A lysine sits on a loop just past the end of a helix, offering a binder both a charged tip and a long hydrocarbon stem. It belongs to our target, a nitronate monooxygenase domain-containing protein, and the binder facing it is a nanobody.

The target sequence, which may be a single domain of the protein: MVLKTKLTEALGIKHPIIQGGMHYVGYAEMAAAVSNAGGLGIITALTVAMPPYGNEGLRKEIRKCRTLTDKPFGVNITLLPVGALKPDFDGIIQVMVDEKVMIVETAGRNPDAVIKKCKEAGMFVIHK

The starting nanobody: EVQLVESGGGLVQPGGSLTLSCAASGFTVSRYQMAWYRQAPGKKRELVAGISSGGMKFYMDSVKGRFTISRDNAKNSVYLQMNSLRAEDTAVYYCATYITTTNSYGKREVKDLWGQGTLVTVSS

In silico complex, binder last:
């Protein structure tokens, strides 16, 4: 059975099911599996863009995901303290724009500035 | 051979309109997310509008209500209708996508595809 909702129509997905952001497990393989099953797969930006990889880690994982699914998927940006690590959110957003990933899930504390930047870039923002 | 060819750029006065066209060959546009980007001198490239394979449309905030992306599957083409043009819209506009192909070894790979761009100048 396929349920049509504002969400499924907006995202171009079959089922109104969105993978949650999953630190340390939100890689291309899980995101692609969810998207292939008709939900919205999610790559966790902080997991894949951690040093030493930086923004290139996210770009690599997005491209890998596209070899595993031709269905829509998004990227999670979670605003949590990460020790001495300070995520380059502007760089993450630019990688998403360059790689044509226009669905973003935001989570964590004080997301307003990141949400604003994502919306200004034309992204569809899902905030938890 | 896969290709994107843009057309429709030109000089227009503020408040005017232009329609950009992007003709695709070698692949079916409806299977992929298609996008218009622009880049003004000295500025970062920005996504202007996009349309997903499922028909979901995306716009940057500054063009919402003024620009409309559309897809004509019969002509294998994507369009950007630009209304109420402003000087800040002056840029080279690019049609772009990614496609997934299978190489001679049977392995799937992603190929970025960009047109050569079409110049839009908004000047009084």
């Amino acid at each position: 059975m396929v349920l049509k909702t504002k969400l499924t129509e907006a995202l171009g997905i079959k089922h109104p099911i969105i993978q949650g952001g999953m630190h340390y497990v939100g890689y291309a393989e899980m995101a692609a599996a969810v998207s292939n099953a008709g939900g919205l797969g999610i790559i966790t930006a902080l997991t894949v863009a951690m040093p030493p990889y930086g923004n290139e880690g996210l770009r690599k994982e997005i491209r890998k995901c596209r070899t595993l699914t031709d269905k829509p998927f998004g990227v999670n940006i979670t605003l949590l303290p990460v020790g001495a690590l300070k995520p380059d959110f502007d760089g993450i957003i630019q990688v998403m724009v360059d790689e044509k990933v226009m669905i973003v899930e935001t989570a964590g504390r004080n997301p307003d500035a990141v949400i604003k930047k994502c919306k200004e870039a034309g992204m569809f923002v899902i905030h938890k | 051979e896969v290709q994107l060819v843009e057309s429709g750029g030109g000089l227009v006065q503020p408040g005017g309109s232009l329609t950009l066209s992007c003709a695709a060959s070698g692949f079916t546009v409806s299977r992929y997310q298609m996008a218009w980007y622009r880049q003004a001198p000295g500025k970062k490239r920005e996504l202007v509008a996009g349309i997903s394979s499922g028909g979901m449309k995306f716009y940057m905030d500054s063009v919402k209500g003024r620009f409309t992306i559309s897809r004509d599957n019969a002509k294998n083409s994507v369009y950007l209708q630009m209304n109420s043009l402003r000087a800040e819209d002056t840029a080279v506009y690019y049609c772009a996508t990614y496609i997934t192909t299978t190489n001679s070894y049977g392995k799937r790979e992603v190929k970025d595809l960009w047109g050569q761009g079409t110049l839009v100048t908004v000047s009084s």

Residues are numbered sequentially along each chain, with no antibody numbering scheme. All structures and outcomes here are computed, not measured. Each round is compared with the parent, the best design so far, and its mutations are kept only if the variant improves on it.

Do p.Arg31Tyr and p.Gln33Asp hurt the nanobody's binding? Yes, predicted binding falls sharply. In the parent's CDR1, Arg31 has no steady partner, while Gln33 hydrogen-bonds to the backbone of that target lysine, Lys100. The variant cannot be placed reliably on the target. Aspartate lacks glutamine's reach and its hydrogen-bond donor, which may matter, but either mutation could be responsible.

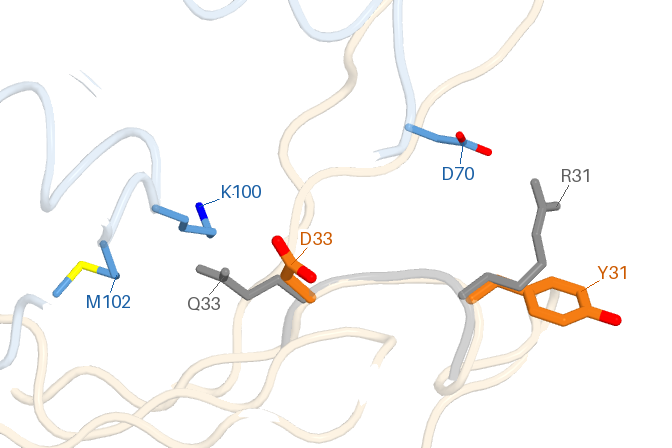
Mutations p.Gln33Asp and p.Arg31Tyr on the parent's pose, with old side chains in gray, new ones in orange, and target Asp70, Lys100 and Met102 in blue. Throughout, dashed lines are the polar contacts of just the one model drawn; only those that persist from model to model count as bonds in the text.

In which direction do p.Met56Thr and p.Thr97Tyr push binding? Steeply downward, the prediction says. Met56 in CDR2 rests against target Ala10 and Leu11, and Thr97 in CDR3 grazes target Lys100. No convincing complex emerges with the pair. Threonine may be too short for the hydrophobic patch, or tyrosine too bulky for its place.

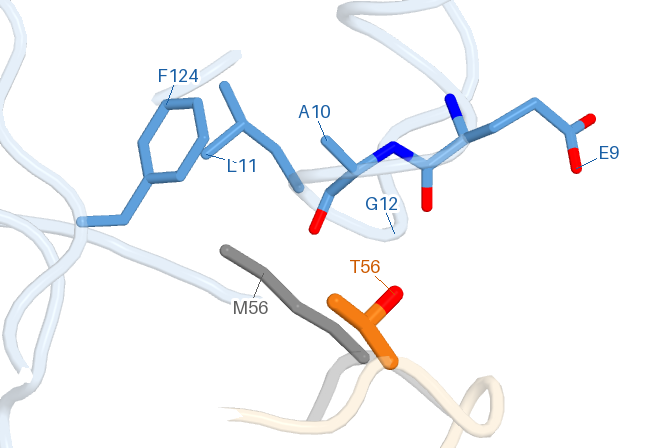
Mutation p.Met56Thr on the parent's pose, near target Ala10, Leu11 and Phe124.

If p.Asp112Ile went into the binder, would the complex be more or less stable? Much less stable, as modelled. Asp112 in CDR3 forms a salt bridge with Arg63 on a target helix, though it also lies near the like charge of target Glu99. With isoleucine the binder finds no dependable position, suggesting that the bridge is worth more than any relief from repulsion.

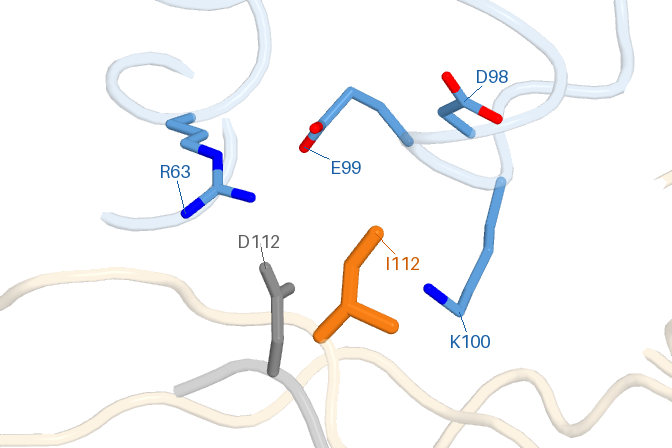
Mutation p.Asp112Ile on the parent's pose, near target Arg63 and Glu99.

Do p.Tyr98Gln and p.Arg108Lys hurt binding? No, they are predicted to help, and both enter the parent. In CDR3, Tyr98 lay against target Arg66 and hydrogen-bonded to it; Gln98 does the same with both Arg66 and target Glu99, as suits an amide that can donate and accept. Binder Lys108 still touches target Thr67 but loses arginine's hydrogen bond to its backbone. Elsewhere, framework Tyr37 gains a hydrogen bond to target Lys100. The richer polar network is a plausible cause, though neither mutation can take sole credit.

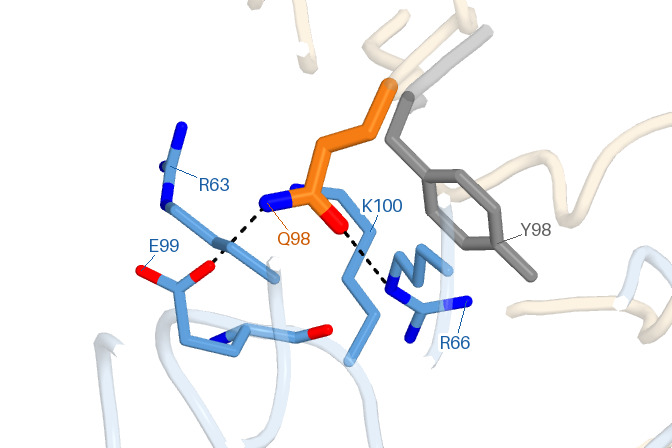
Mutation p.Tyr98Gln among target Arg63, Arg66, Glu99 and Lys100.

Which way does p.Asp112Arg push binding? Far downward in the prediction. The aspartate that paired with target Arg63 becomes a positive residue facing another positive residue, and the binder's placement turns uncertain. Like isoleucine, arginine cannot supply the salt bridge, which probably explains both results.

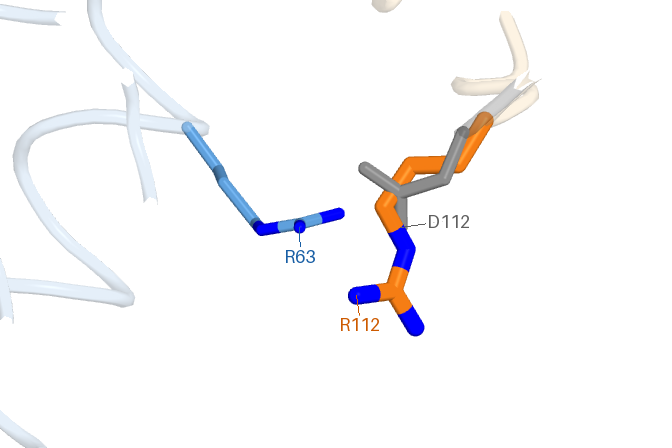
Mutation p.Asp112Arg on the parent's pose, beside target Arg63.

With p.Phe58Val and p.Ala96Leu, would the complex be more or less stable? Its computed stability is far lower. Phe58 in CDR2 leans on target Met102, while Ala96 in CDR3 only brushes target Lys100. The variant yields no trustworthy arrangement to inspect. Valine may cover the methionine poorly, and leucine may crowd the base of CDR3.

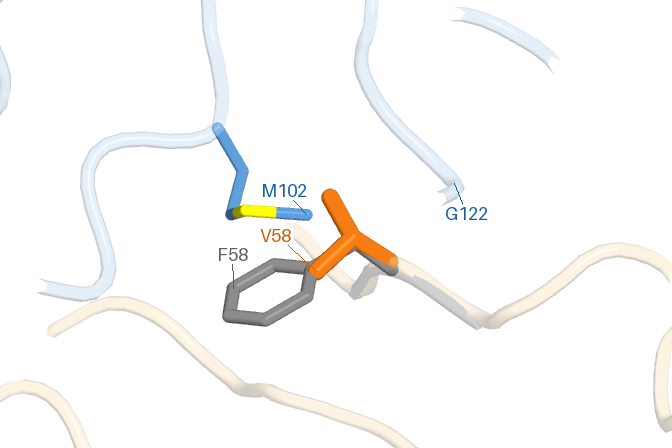
Mutation p.Phe58Val on the parent's pose, near target Met102 and Gly122.

Do p.Tyr59Asn and p.Gln98Asn hurt binding? No, modelled binding improves, and this variant becomes the parent. Binder position 59, in CDR2, skims target Ala121 and Gly122 both before and after. The shorter Asn98 in CDR3 leaves target Arg66 and Glu99 to lie against target Lys100 and hydrogen-bond with it. Binder Tyr37 also gains a hydrogen bond to the backbone of target Asp98. The visible change centres on the lysine, but either mutation could contribute.

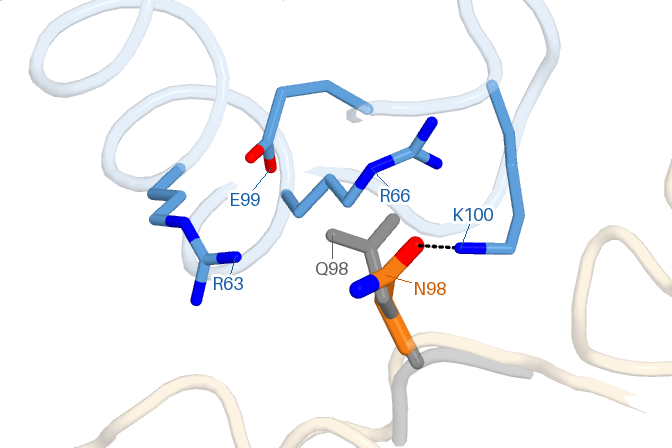
Mutation p.Gln98Asn among target Arg63, Arg66, Glu99 and Lys100.

In which direction does the reversal p.Asn59Tyr push binding? Downward, by prediction, so the parent keeps Asn59. Asparagine lightly touches target Ala121 and Gly122, tyrosine only Gly122, and binder Thr100 loses its contact with target Thr67. This round shows that position 59 matters in its own right, although such faint contacts do not explain why.

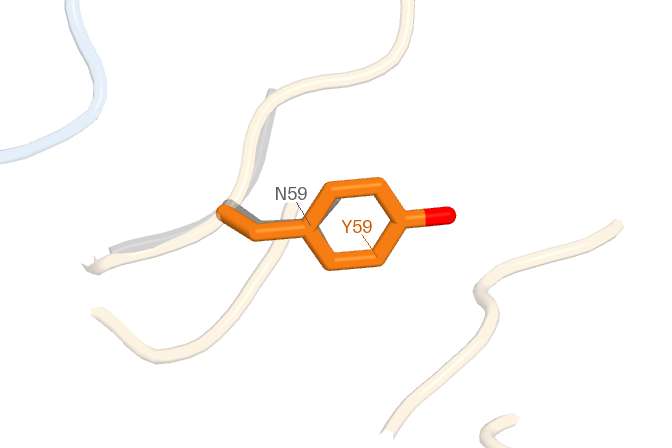
Mutation p.Asn59Tyr, with no target residue close enough to draw.

Would p.Thr97Trp and p.Glu109Ser leave the complex more or less stable? Far less stable is the expectation. Both CDR3 residues are marginal contacts in the parent, Thr97 with target Lys100 and Glu109 with target Thr67, and the variant has no well-defined docking. Those contacts explain little, though tryptophan's bulk could disturb the loop.

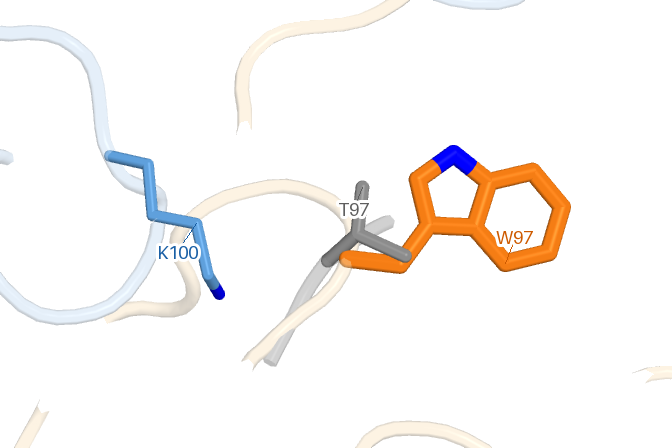
Mutation p.Thr97Trp on the parent's pose, beside target Lys100.

Does p.Gln33Phe hurt binding? No, it helps in the prediction and is carried forward. Binder Gln33 touched target Lys100 and hydrogen-bonded to its backbone; Phe33 gives up that bond and settles against both Lys100 and target Met102. The binder also loses Arg31's salt bridge and Ser53's hydrogen bond with target Asp70, and Met56's contact with target Ile103. An aromatic ring against the lysine's stem and the greasy methionine apparently outweighs those losses.

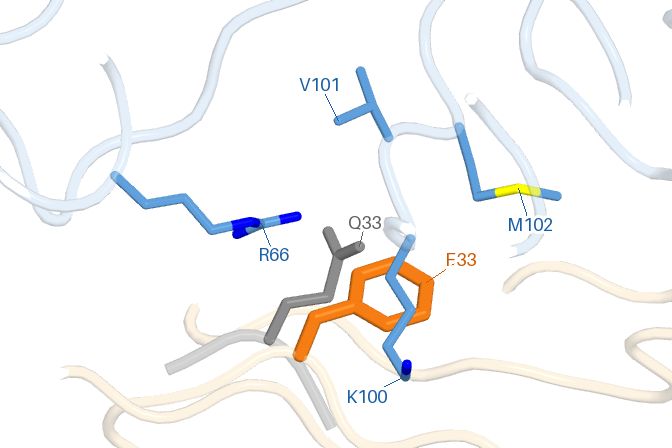
Mutation p.Gln33Phe with target Arg66, Lys100, Val101 and Met102.

Where do p.Phe58Thr and p.Thr97Trp push binding? A long way down, as computed. Binder Thr58 trades phenylalanine's contact with target Met102 for a hydrogen bond to the backbone of target Gly122 and a contact with target Phe124. Binder Trp97, like the threonine before it, hardly meets target Lys100. The whole nanobody shifts, gaining contacts with target Gln94 and Ala10 while its Phe33 and Ala35 come off the lysine. The new contacts seem a poor exchange for the old.

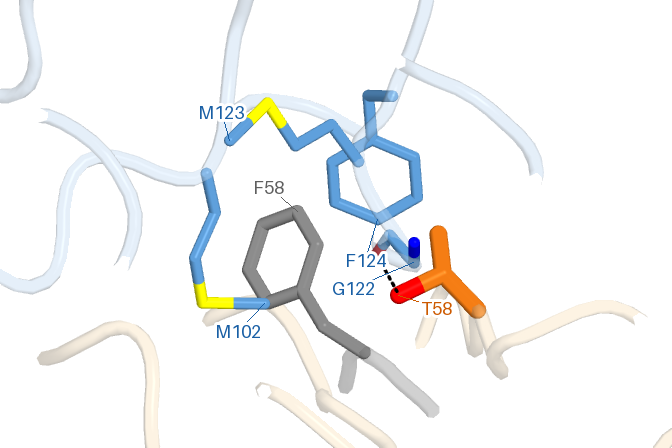
Mutation p.Phe58Thr with target Met102, Gly122 and Phe124.

If p.Ala35Gln went in, would the complex be more or less stable? Much less, according to the model. The methyl group of Ala35 in CDR1 sits against target Lys100, and with glutamine no reliable binding geometry appears. There is probably too little room for a longer, polar side chain.

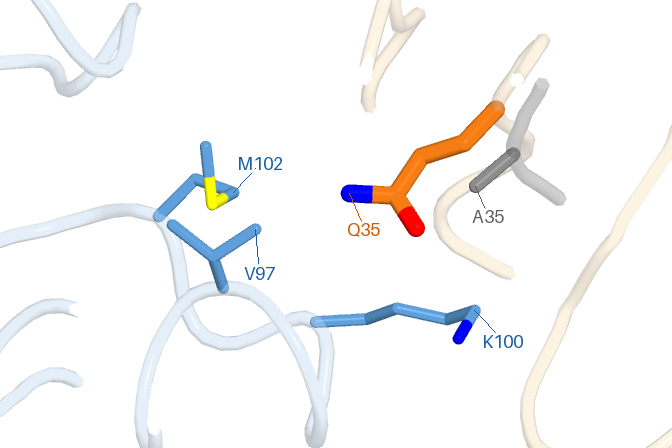
Mutation p.Ala35Gln with target Val97, Lys100 and Met102.

Do p.Asn98Asp and p.Val110Ile hurt binding? Yes, they weaken predicted binding. Binder Asp98 turns asparagine's hydrogen bond with target Lys100 into a salt bridge, but brings its negative charge close to target Glu99. Ile110, also in CDR3, keeps valine's contacts with target Arg63 and Arg66 and adds target Thr67. Repulsion may outweigh the bridge, or the larger isoleucine may fit less comfortably.

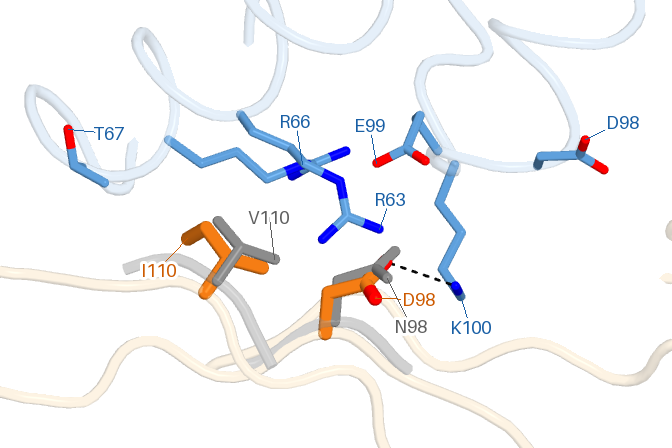
Mutations p.Asn98Asp and p.Val110Ile with target Arg63, Arg66, Thr67, Glu99 and Lys100.

In which direction does p.Asn98Glu push binding? Sharply downward in the model. Binder Asn98 fits against target Lys100 with a hydrogen bond, whereas the glutamate variant has no clear resting place. Negative charge near target Glu99 is again a suspect, now combined with extra length.

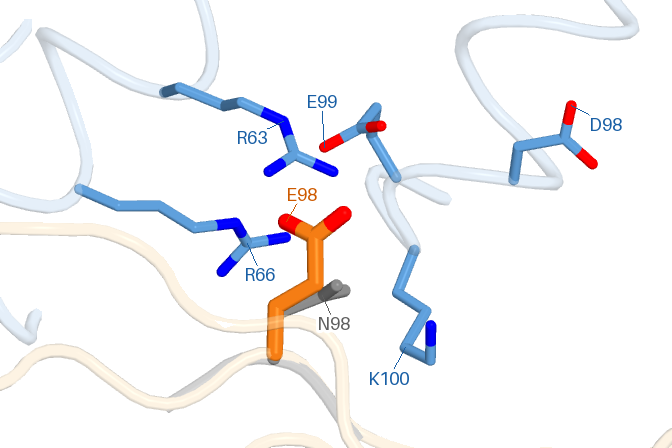
Mutation p.Asn98Glu on the parent's pose, near target Arg66, Glu99 and Lys100.

Would the complex be more or less stable with p.Lys108Gln and p.Asp112Glu? It is predicted to be far less stable. The parent's Lys108 touches target Thr67 and its Asp112 pairs with target Arg63; the variant's contacts cannot be assigned with confidence. Glutamate keeps the charge, so the bridge may depend on length too, but losing the binder's lysine could equally be the cause.

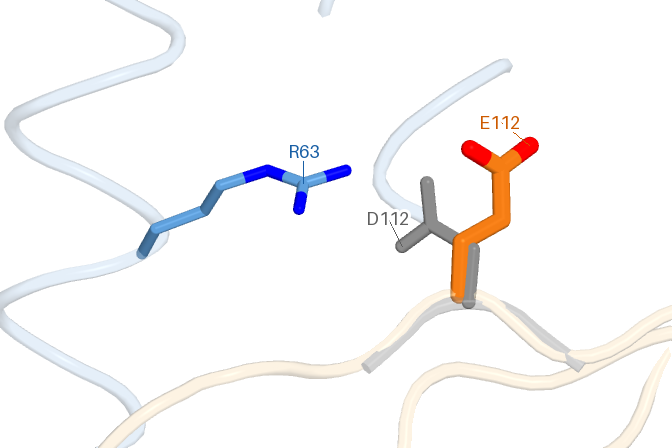
Mutation p.Asp112Glu on the parent's pose, beside target Arg63.

Do p.Asn98Asp and p.Lys108Asn hurt binding? Yes, computed binding suffers badly. The mutations alter the binder's partners for target Lys100 and Thr67, and no credible complex results. Aspartate may again be repelled by target Glu99, while asparagine may fall short of the threonine.

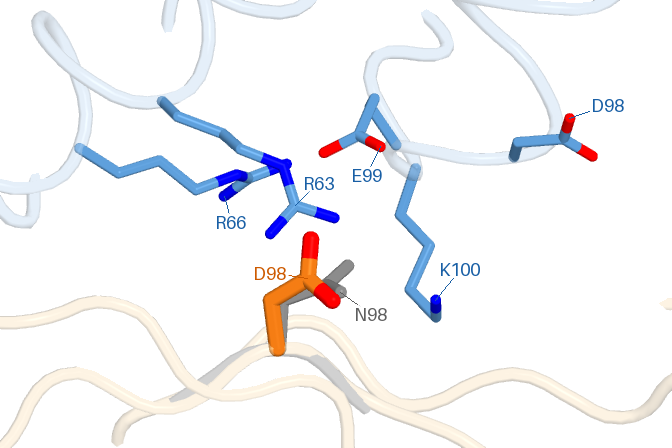
Mutation p.Asn98Asp on the parent's pose, near target Arg66, Glu99 and Lys100.

Which way does p.Phe58Gly push binding? Strongly downward, the prediction says. The binder's ring covered target Met102, while glycine merely grazes target Gly122, and binder Tyr37 loses its hydrogen bond to the backbone of target Asp98. This mutation comes alone, so position 58 clearly matters. Lost hydrophobic cover would fit the valine and threonine variants too.

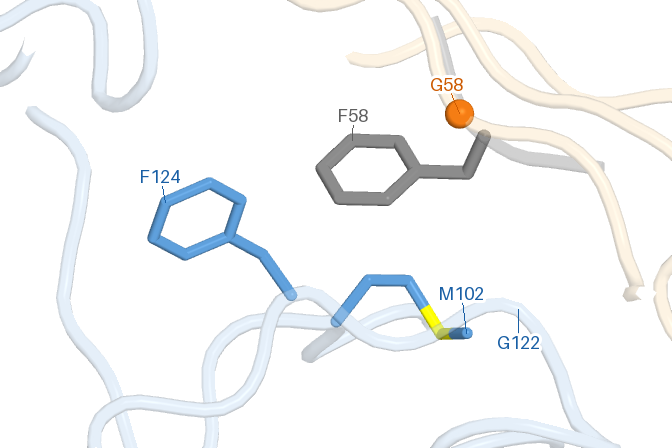
Mutation p.Phe58Gly with target Met102, Gly122 and Phe124.

The best design of the series carries p.Gln33Phe, p.Tyr59Asn, p.Tyr98Asn and p.Arg108Lys. It ranks far above the start in predicted binding, and its interface is modelled with confidence.

Its sequence: EVQLVESGGGLVQPGGSLTLSCAASGFTVSRYFMAWYRQAPGKKRELVAGISSGGMKFNMDSVKGRFTISRDNAKNSVYLQMNSLRAEDTAVYYCATNITTTNSYGKKEVKDLWGQGTLVTVSS

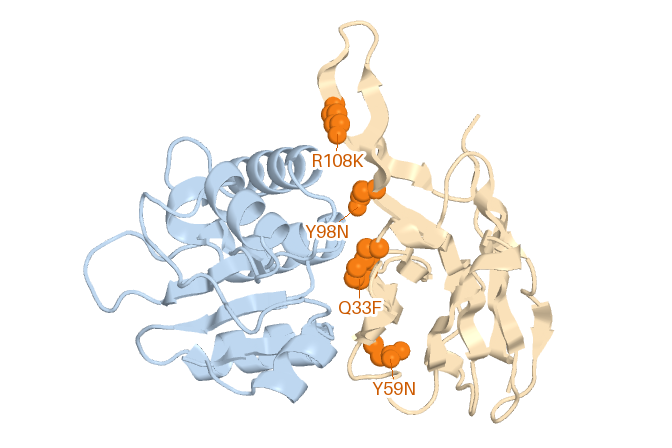
The final complex, with the target in pale blue, the binder in pale orange and the side chains that differ from the start as orange spheres.

So what does this target want? The predictions favor a close fit around its Lys100 and Met102, built from aromatic rings at binder positions 33 and 58, a small alanine at 35 and a short, neutral amide at 98. Framework Tyr37 and Leu47 share that patch and cover target Val97, while binder Asp61 meets target Glu120 backbone to backbone, though none of these was varied.

Around that core, they favor aspartate at binder position 112 to pair with target Arg63, and asparagine at binder position 59 for reasons the contacts leave unclear. Binder Met56 covers target Ala10, Leu11 and Phe124, and binder Lys108 and Val110 line the helix bearing Arg63, but these were changed only in pairs, so their needs are less certain. The predictions argue against removing the binder's ring at 58 or its negative charge at 112, putting an acid at 98 or a long side chain at 35 and, more tentatively, adding aromatic bulk at 97.